Client: The site on my target, a DUF2384 domain-containing protein from Shewanella, includes an aspartate just ahead of the C-terminal tail. My starting nanobody meets it with an arginine.

Target: MKNVNELDEHSLNVGLKTVLTILDKWGCASQDVAKLLLMPNYDSTRCYEAKGLSEAQIIRLSYILNIHTSLKCYFSNPDNVYGFMNMKNSNPPFYGKKPLDVLINGTEQEFEVVMNALDSLIIR

Starting binder: QVQLVESGGGLVRPGGSLRLSCAASGSGFLILGMGWYRQAPGKQRELVARIRIGGSTNYADSVKGRFTISRDNAKNAVYLQMNSLKPEDTAVYYCNAFAISDEVAFYWGQGTQVTVSS

Predicted complex (target, then binder):
Amino acid sequence: MKNVNELDEHSLNVGLKTVLTILDKWGCASQDVAKLLLMPNYDSTRCYEAKGLSEAQIIRLSYILNIHTSLKCYFSNPDNVYGFMNMKNSNPPFYGKKPLDVLINGTEQEFEVVMNALDSLIIR
Amino acid sequence: QVQLVESGGGLVRPGGSLRLSCAASGSGFLILGMGWYRQAPGKQRELVARIRIGGSTNYADSVKGRFTISRDNAKNAVYLQMNSLKPEDTAVYYCNAFAISDEVAFYWGQGTQVTVSS
Repeated sequence: MKNVNELDEHSLNVGLKTVLTILDKWGCASQDVAKLLLMPNYDSTRCYEAKGLSEAQIIRLSYILNIHTSLKCYFSNPDNVYGFMNMKNSNPPFYGKKPLDVLINGTEQEFEVVMNALDSLIIR
Repeated sequence: QVQLVESGGGLVRPGGSLRLSCAASGSGFLILGMGWYRQAPGKQRELVARIRIGGSTNYADSVKGRFTISRDNAKNAVYLQMNSLKPEDTAVYYCNAFAISDEVAFYWGQGTQVTVSS
């Protein structure tokens, strides 16, 4: 194996492309993507690569991938898989908010809370 | 493809300790998180402990203060130190990994039996 960073970079580029697709299907505007991924000047017309992403940005990618993968395990209907995050949800920890809004306005703690809530759905 | 190999299970008396180990092997993947789940006879599989790429941990309430999850990123390995074991900790313990390669997926080990009995 020539370079561990080269292997990580390829996987991270797959992850980045996947996350951007997921966020589009969740209905995120560019300013929402910017907040979620810690990319303050995000522009959907630019090409983004994993090279140069910070540890905090990589952690954000991992959270979104985890949330989406959990939703895929729980729902069979694509409308629910991609729609869940943009639907108002009365249950804790959402309390009538959209799960997406909890993340957009939150920190890593809110991502952990949402991931744990979704994990409890697929394990039960 | 990611392959998980668990070890360290066994029989122990109440109050005893065990250390579980799990290593992820294969090529062309990045581990985003690893953890331990358990399943007792007649019960559903439940989260025990999880550690993510950024180092954050999550524990089931029933094991907080008794179990400690840790990792070795260089080895793609995760460890579960289980102290003050109780009969209700008896279960098959499964290693779990969340990883990215050509796709993103959860991976599971075959499980290792932990039995806490007098």

Consultant: That is target Asp119, salt-bridged to binder Arg50 in a mostly helical site. Numbering is sequential along each chain, without an antibody scheme. Every structure and binding effect here is computed, and no binder has been made or tested.

Client: Binder Arg52 pairs with target Glu112 and lies against Tyr63 and Met115. Ile100 meets target Ser11 and Val14, and Phe29 grazes Ser11. Does Phe29Arg + Arg52Lys + Ile100Leu make the binder less effective?

Consultant: Yes, far less, by prediction. No reliable pose emerges, so contacts cannot explain the loss.

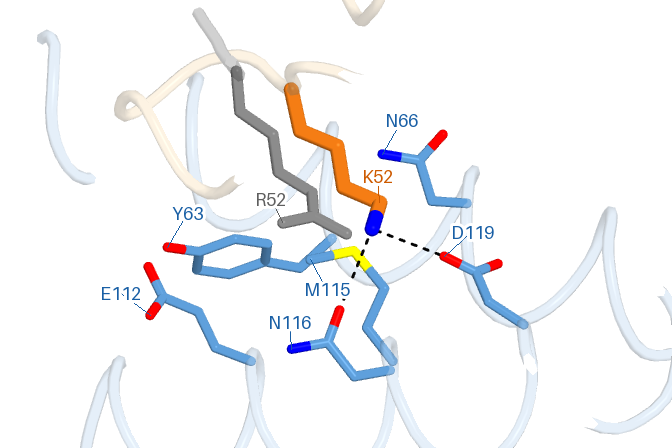
Arg52Lys near target Glu112 and Met115, with the old side chain gray, the new one orange and target residues blue. Here and below, any dashes link polar atoms that lie close in one sampled model; the text counts only contacts that most of the models share.

Client: Suppose I introduce Leu30Tyr + Arg52Lys + Asp102Glu. Leu30 rests on target Ser11 and Leu12, and Asp102 skims Val14. What happens to binding?

Consultant: Predicted binding falls sharply. Tyr30 reaches target Leu7 and Ile58, Lys52 pairs with Asp119, and Glu102 hydrogen-bonds to His10. But the pose shifts, and the binder's Asn58 loses its bond to target Asn116. The rearrangement may cost more than the new contacts return.

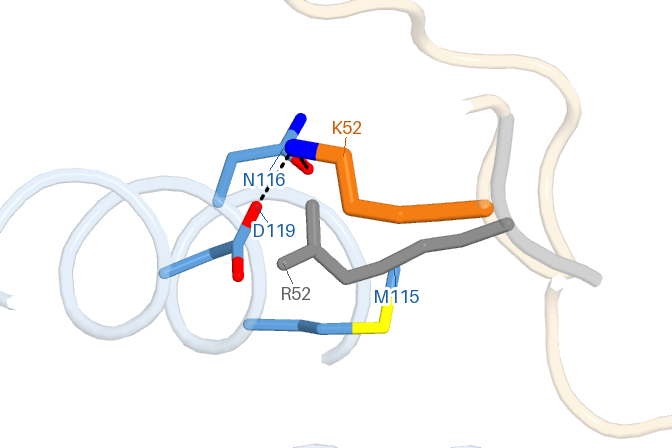
Arg52Lys by target Met115, Asn116 and Asp119, with the old binder laid onto the new pose.

Client: Binder Phe106, in CDR3, covers target Thr69 and Cys73. Is Phe29Met + Phe106Ile deleterious?

Consultant: Yes, in the prediction. Met29 finds no lasting partner, and Ile106 trades target Cys73 for Lys72 as the binder moves. A branched side chain may cover this helix less well than a flat ring.

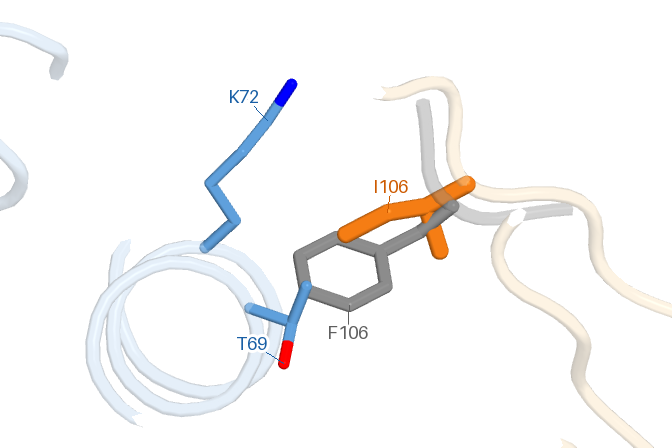
Phe106Ile by target Thr69 and Lys72, with the old binder laid onto the new pose.

Client: Binder Ile53, in CDR2, only brushes target Ile58, Ile59 and Ser62, while Leu30 sits on Ser11 and Leu12. Does Leu30Ile + Ile53Leu make it less effective?

Consultant: No, it is predicted to be more effective, and this becomes the baseline. Ile30 adds target Leu7 to its partners, and Leu53 settles against Val4 and Leu7. Both swaps change shape while staying hydrophobic, which plausibly improves the fit near the target's N-terminus.

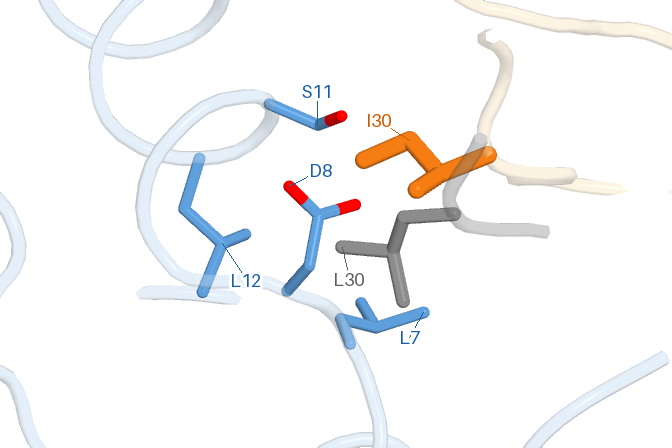
Leu30Ile among target Leu7, Ser11 and Leu12.

Client: From there, what happens with Ile30Val + Gly33Tyr + Ser56Leu? Ile30 holds target Leu7, Ser11 and Leu12, while Gly33 grazes Met1 and Ser56 grazes Glu112.

Consultant: Predicted binding drops steeply, with no dependable pose. Tyrosine in place of glycine could crowd the interface, but that is conjecture.

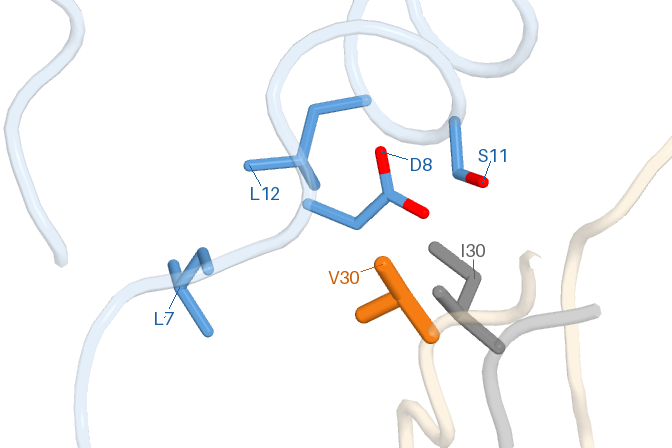
Ile30Val near target Leu7, Ser11 and Leu12.

Client: In the baseline, binder Arg52 touches target Met115, hydrogen-bonds to Asn116 and pairs with Asp119. Is Ile30Phe + Arg52Met deleterious?

Consultant: Yes, it is predicted to bind less well. Phe30 gives up target Leu7 and Ser11 and gains Ile58. Met52 lies against Ser62, Asn66 and Met115 but cannot replace the polar bonds. Either swap could be responsible.

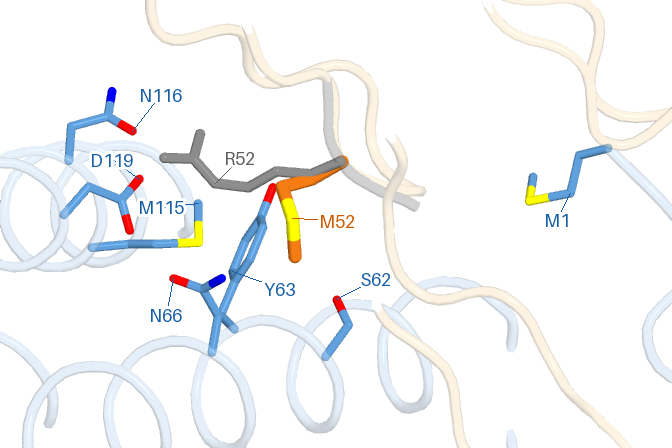
Arg52Met among target Ser62, Asn66, Met115 and Asp119.

Client: Binder Arg50 salt-bridges to target Asp119, Gly33 is just within reach of Met1, and Thr57 has no steady partner. Does Gly33Arg + Arg50Ile + Thr57Asp make it less effective?

Consultant: No, about equally effective in the model, so the baseline stays. Arg33 takes over the salt bridge, Ile50 still leans on Asp119, and Asp57 skims target Asn116. The aspartate seems to accept a positive partner from either CDR1 or CDR2.

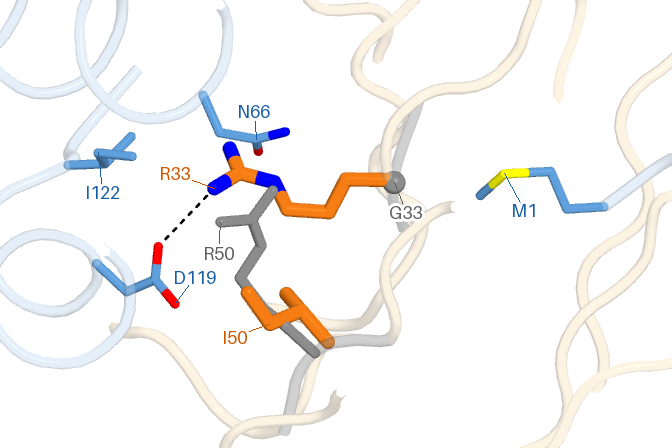
Arg50Ile and Gly33Arg around target Asp119.

Client: Say I introduce Ile30Leu + Arg52Lys, replacing the isoleucine on target Leu7, Ser11 and Leu12 and the arginine on Asn116 and Asp119. What happens?

Consultant: Computed binding decreases greatly. The pose shifts, and Leu30 keeps only target Ser11. Lys52 retains the salt bridge but loses the bond to Asn116. Conserving charge is apparently not enough, though the lost packing at position 30 may matter too.

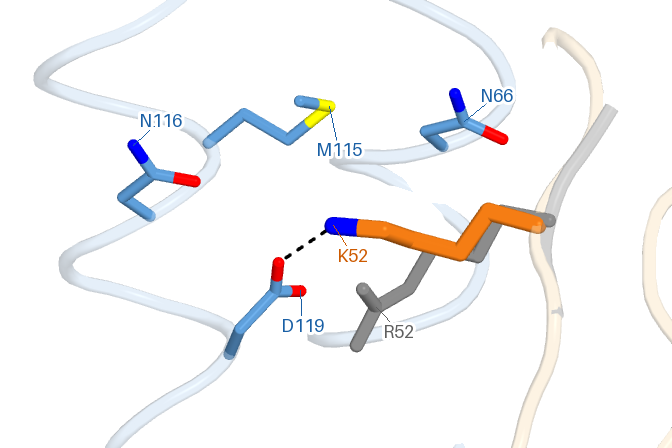
Arg52Lys by target Asn66, Met115 and Asp119, with the old binder laid onto the new pose.

Client: Binder Phe106 now spans target Thr69, Ser70, Cys73 and Ile122. Is Ile30Leu + Phe106Trp deleterious?

Consultant: Yes, the predictions say so. Leu30 holds only target Leu12, and Trp106 loses Ser70 and Cys73. The binder's Tyr37 and Trp108 also come off target Ile122, suggesting that the larger ring disturbs its neighbours.

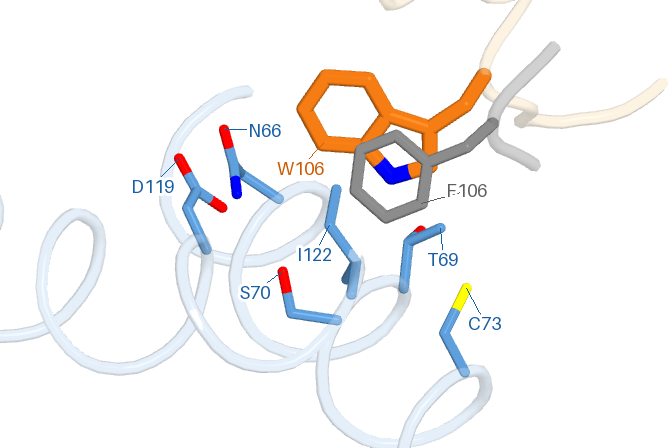
Phe106Trp among target Thr69, Ser70, Cys73 and Ile122.

Client: Binder Asn58, like Arg52, engages target Asn116 and Asp119, and Ile51 grazes Met1. Does Ile51Val + Arg52Gln + Asn58Leu make it less effective?

Consultant: Yes, much less, as modelled. Gln52 keeps only target Met115, Leu58 rests on Asn116 without a hydrogen bond, and Val51 changes little. Removing two polar partners of Asp119 at once is a likely cost.

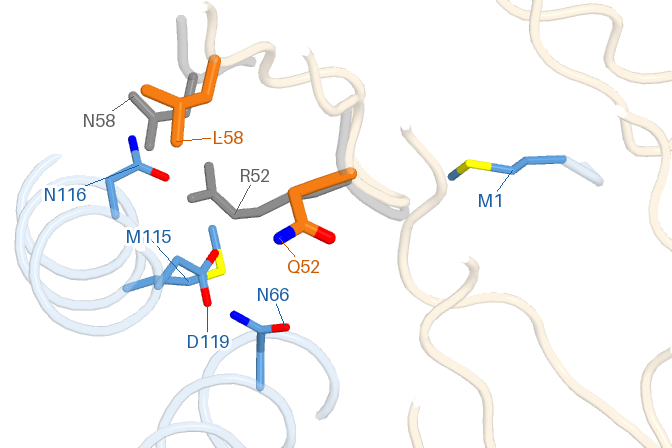
Arg52Gln and Asn58Leu near target Met115, Asn116 and Asp119.

Client: What happens with Ile30Leu + Ser56Thr + Ser101Trp? Besides Ile30 on the target's first helix, these replace serines that hardly reach Glu112 and Val14.

Consultant: A large decrease is predicted. The model finds no convincing pose, which leaves the cause open.

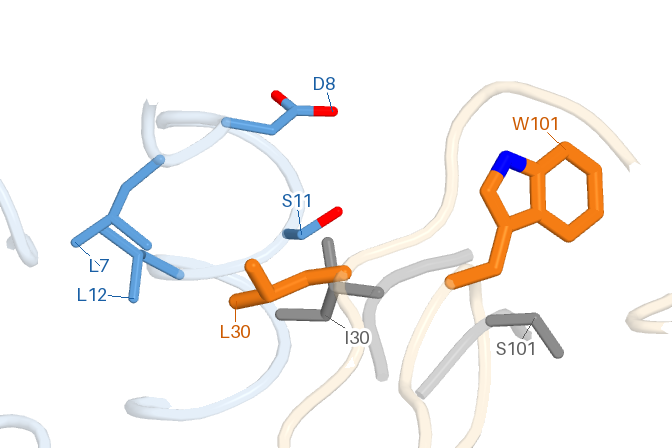
Ile30Leu and Ser101Trp, with target Leu7, Ser11 and Leu12.

Client: Binder Leu32 lies on target Ser62 and Leu65, and Phe98 on Leu65, Asn66 and Thr69. Is Leu32Asp + Phe98Ser deleterious?

Consultant: Yes, severely so in the prediction. Asp32 keeps only Leu65, Ser98 scarcely reaches Thr69, and the binder shifts. Small polar side chains probably make a poor cover for the target's hydrophobic Leu65.

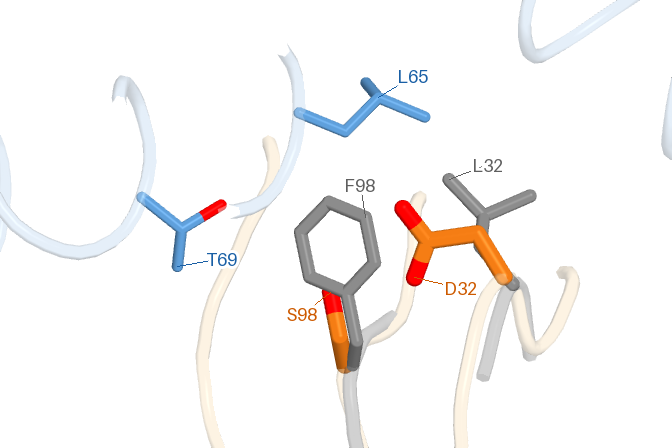
Leu32Asp and Phe98Ser by target Leu65 and Thr69, with the old binder laid onto the new pose.

Client: Does Gly54Ala + Ser56Asn + Phe98Asp make it less effective? Gly54 and Ser56 only brush target Ile59 and Glu112, and Phe98 is that same central ring.

Consultant: Yes, far less by prediction. Ala54 and Asn56 sit more firmly on those partners, but Asp98 loses target Leu65 and Asn66. Again the likely problem is giving up hydrophobic cover, here for a charge that is costly to bury.

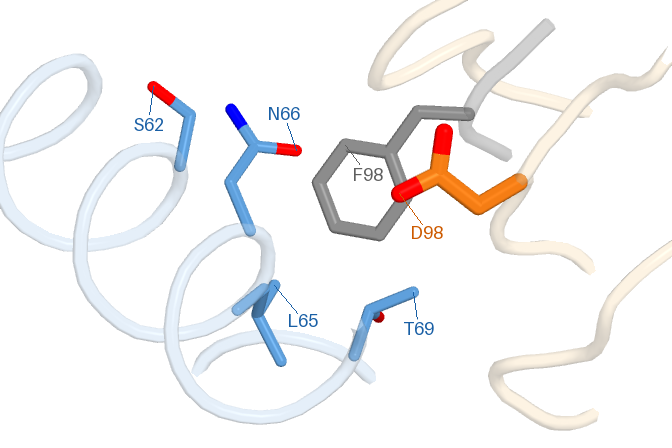
Phe98Asp near target Leu65, Asn66 and Thr69.

Client: Binder Ile31 touches target Met1, and Ile100 bridges Val14 and Leu65. What happens if I introduce Ile31Tyr + Ile100Gln?

Consultant: Expected binding falls a long way, and no trustworthy pose remains. Glutamine may be ill suited between two hydrophobic residues, but there are no contacts to confirm that.

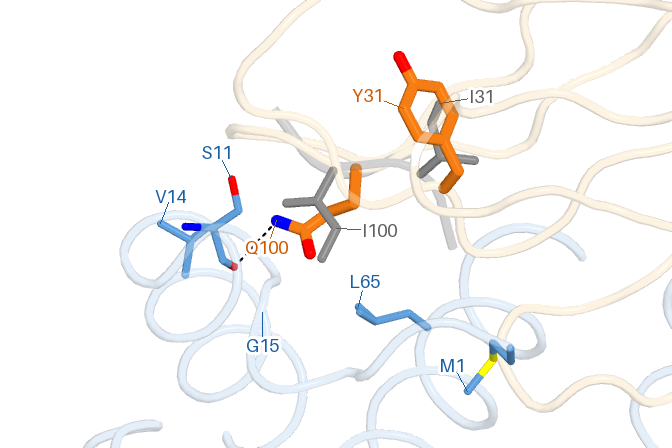
Ile100Gln and Ile31Tyr, with target Met1, Val14 and Leu65.

Client: Binder Met34 rests on target Met1, Leu53 on Val4 and Leu7, and Ser56 lightly on Glu112. Is Met34Val + Leu53Val + Ser56Asn deleterious?

Consultant: Yes, strongly, as computed. Asn56 gains a hydrogen bond to Glu112, but both valines make only glancing contact, and the binder's Leu32 leaves target Leu65. The shorter side chains seem to lose more than one bond repays.

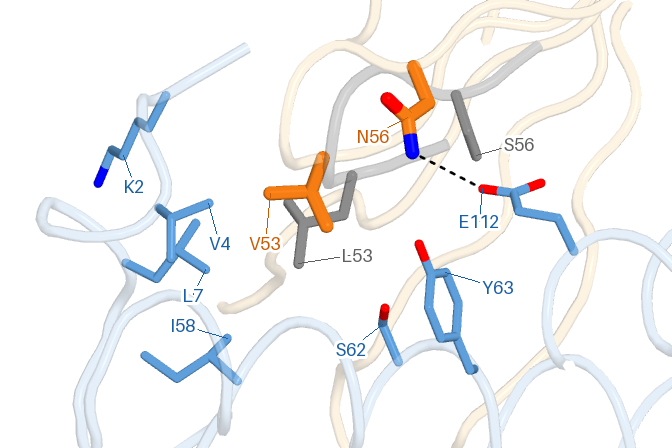
Leu53Val and Ser56Asn, with target Val4, Leu7 and Glu112.

Client: Does Ile30Arg + Arg52Ala + Phe98Leu make it less effective? That replaces the isoleucine on target Leu7, Ser11 and Leu12, the arginine on Met115, Asn116 and Asp119, and the ring on Leu65, Asn66 and Thr69.

Consultant: No, the prediction is more effective, making this the baseline. Arg30 forms a salt bridge with target Asp8 while still touching Leu12. Leu98 keeps all the ring's partners, and Ala52 keeps Met115. Binder Arg50 and Asn58 still hold Asp119, perhaps making Arg52 dispensable, and Asp102 gains a bond to target His10. The new charge pair may help, but no swap is isolated.

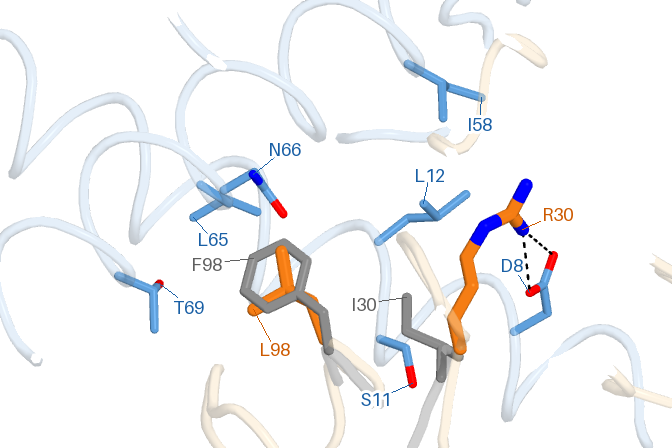
Phe98Leu and Ile30Arg, with target Asp8, Leu12, Leu65 and Thr69.

Client: On that baseline, what happens with Gly28Ala + Asn96Tyr + Phe106Tyr? Gly28 grazes target Ser11, Asn96 grazes Ile122, and Phe106 covers Thr69, Ser70, Cys73 and Ile122.

Consultant: Predicted binding decreases heavily. Ala28 and Tyr96 remain marginal, while Tyr106 adds hydrogen bonds to target Asn66 and Ser70. The binder's Arg50 leaves target Ile122 and its Trp108 leaves Arg124, but the contacts hardly explain so large a loss.

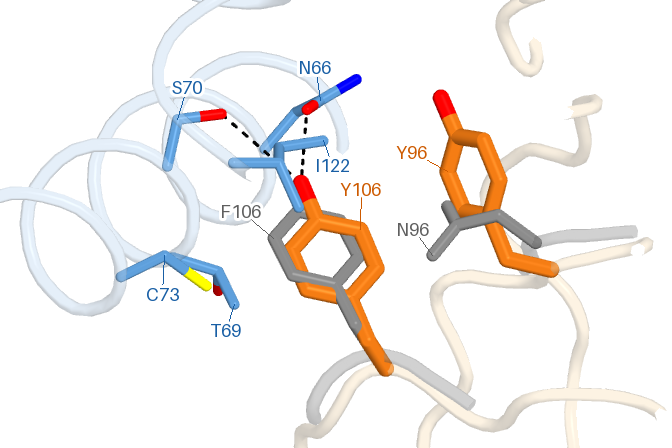
Phe106Tyr and Asn96Tyr near target Asn66, Ser70 and Ile122.

Client: Which design comes out best?

Consultant: The one carrying Leu30Arg + Arg52Ala + Ile53Leu + Phe98Leu relative to the start. It is predicted to bind far better, with a confidently modelled interface.

Final binder: QVQLVESGGGLVRPGGSLRLSCAASGSGFRILGMGWYRQAPGKQRELVARIALGGSTNYADSVKGRFTISRDNAKNAVYLQMNSLKPEDTAVYYCNALAISDEVAFYWGQGTQVTVSS

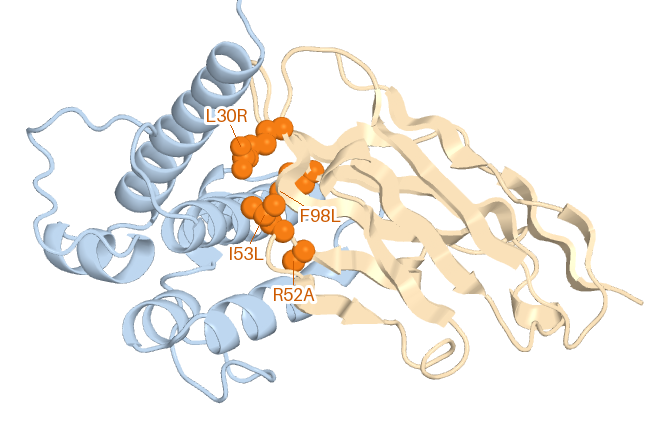
The whole final complex, with the target pale blue, the binder pale orange and side chains that differ from the start as orange spheres.

Client: So what does this target want from a binder?

Consultant: The predictions favor hydrophobic cover over the helix bearing target Leu65 and Thr69, supplied by binder Leu32, Val104, and leucine or phenylalanine at 98. Beside it, they favor Ile100 on target Val14, Leu53, which ends up on Ile59 and Ser62, and Phe106 across Cys73 and Ile122. Framework residues Tyr37 and Trp108 hold the target's tail.

Around that core, they favor matched polar partners: binder Arg50 and Asn58 for target Asp119, Arg30 for Asp8, and Asp102 for His10. Position 52 can be as small as alanine in that setting.

They disfavor designs with small polar residues at binder 32 or 98, valine at 53, lysine at 52, a return to leucine at 30, or isoleucine, tryptophan or tyrosine at 106. Those swaps all come in combinations, so each warning is an inference. An added hydrogen bond, in these predictions, is no guarantee of a better design when packing is lost elsewhere.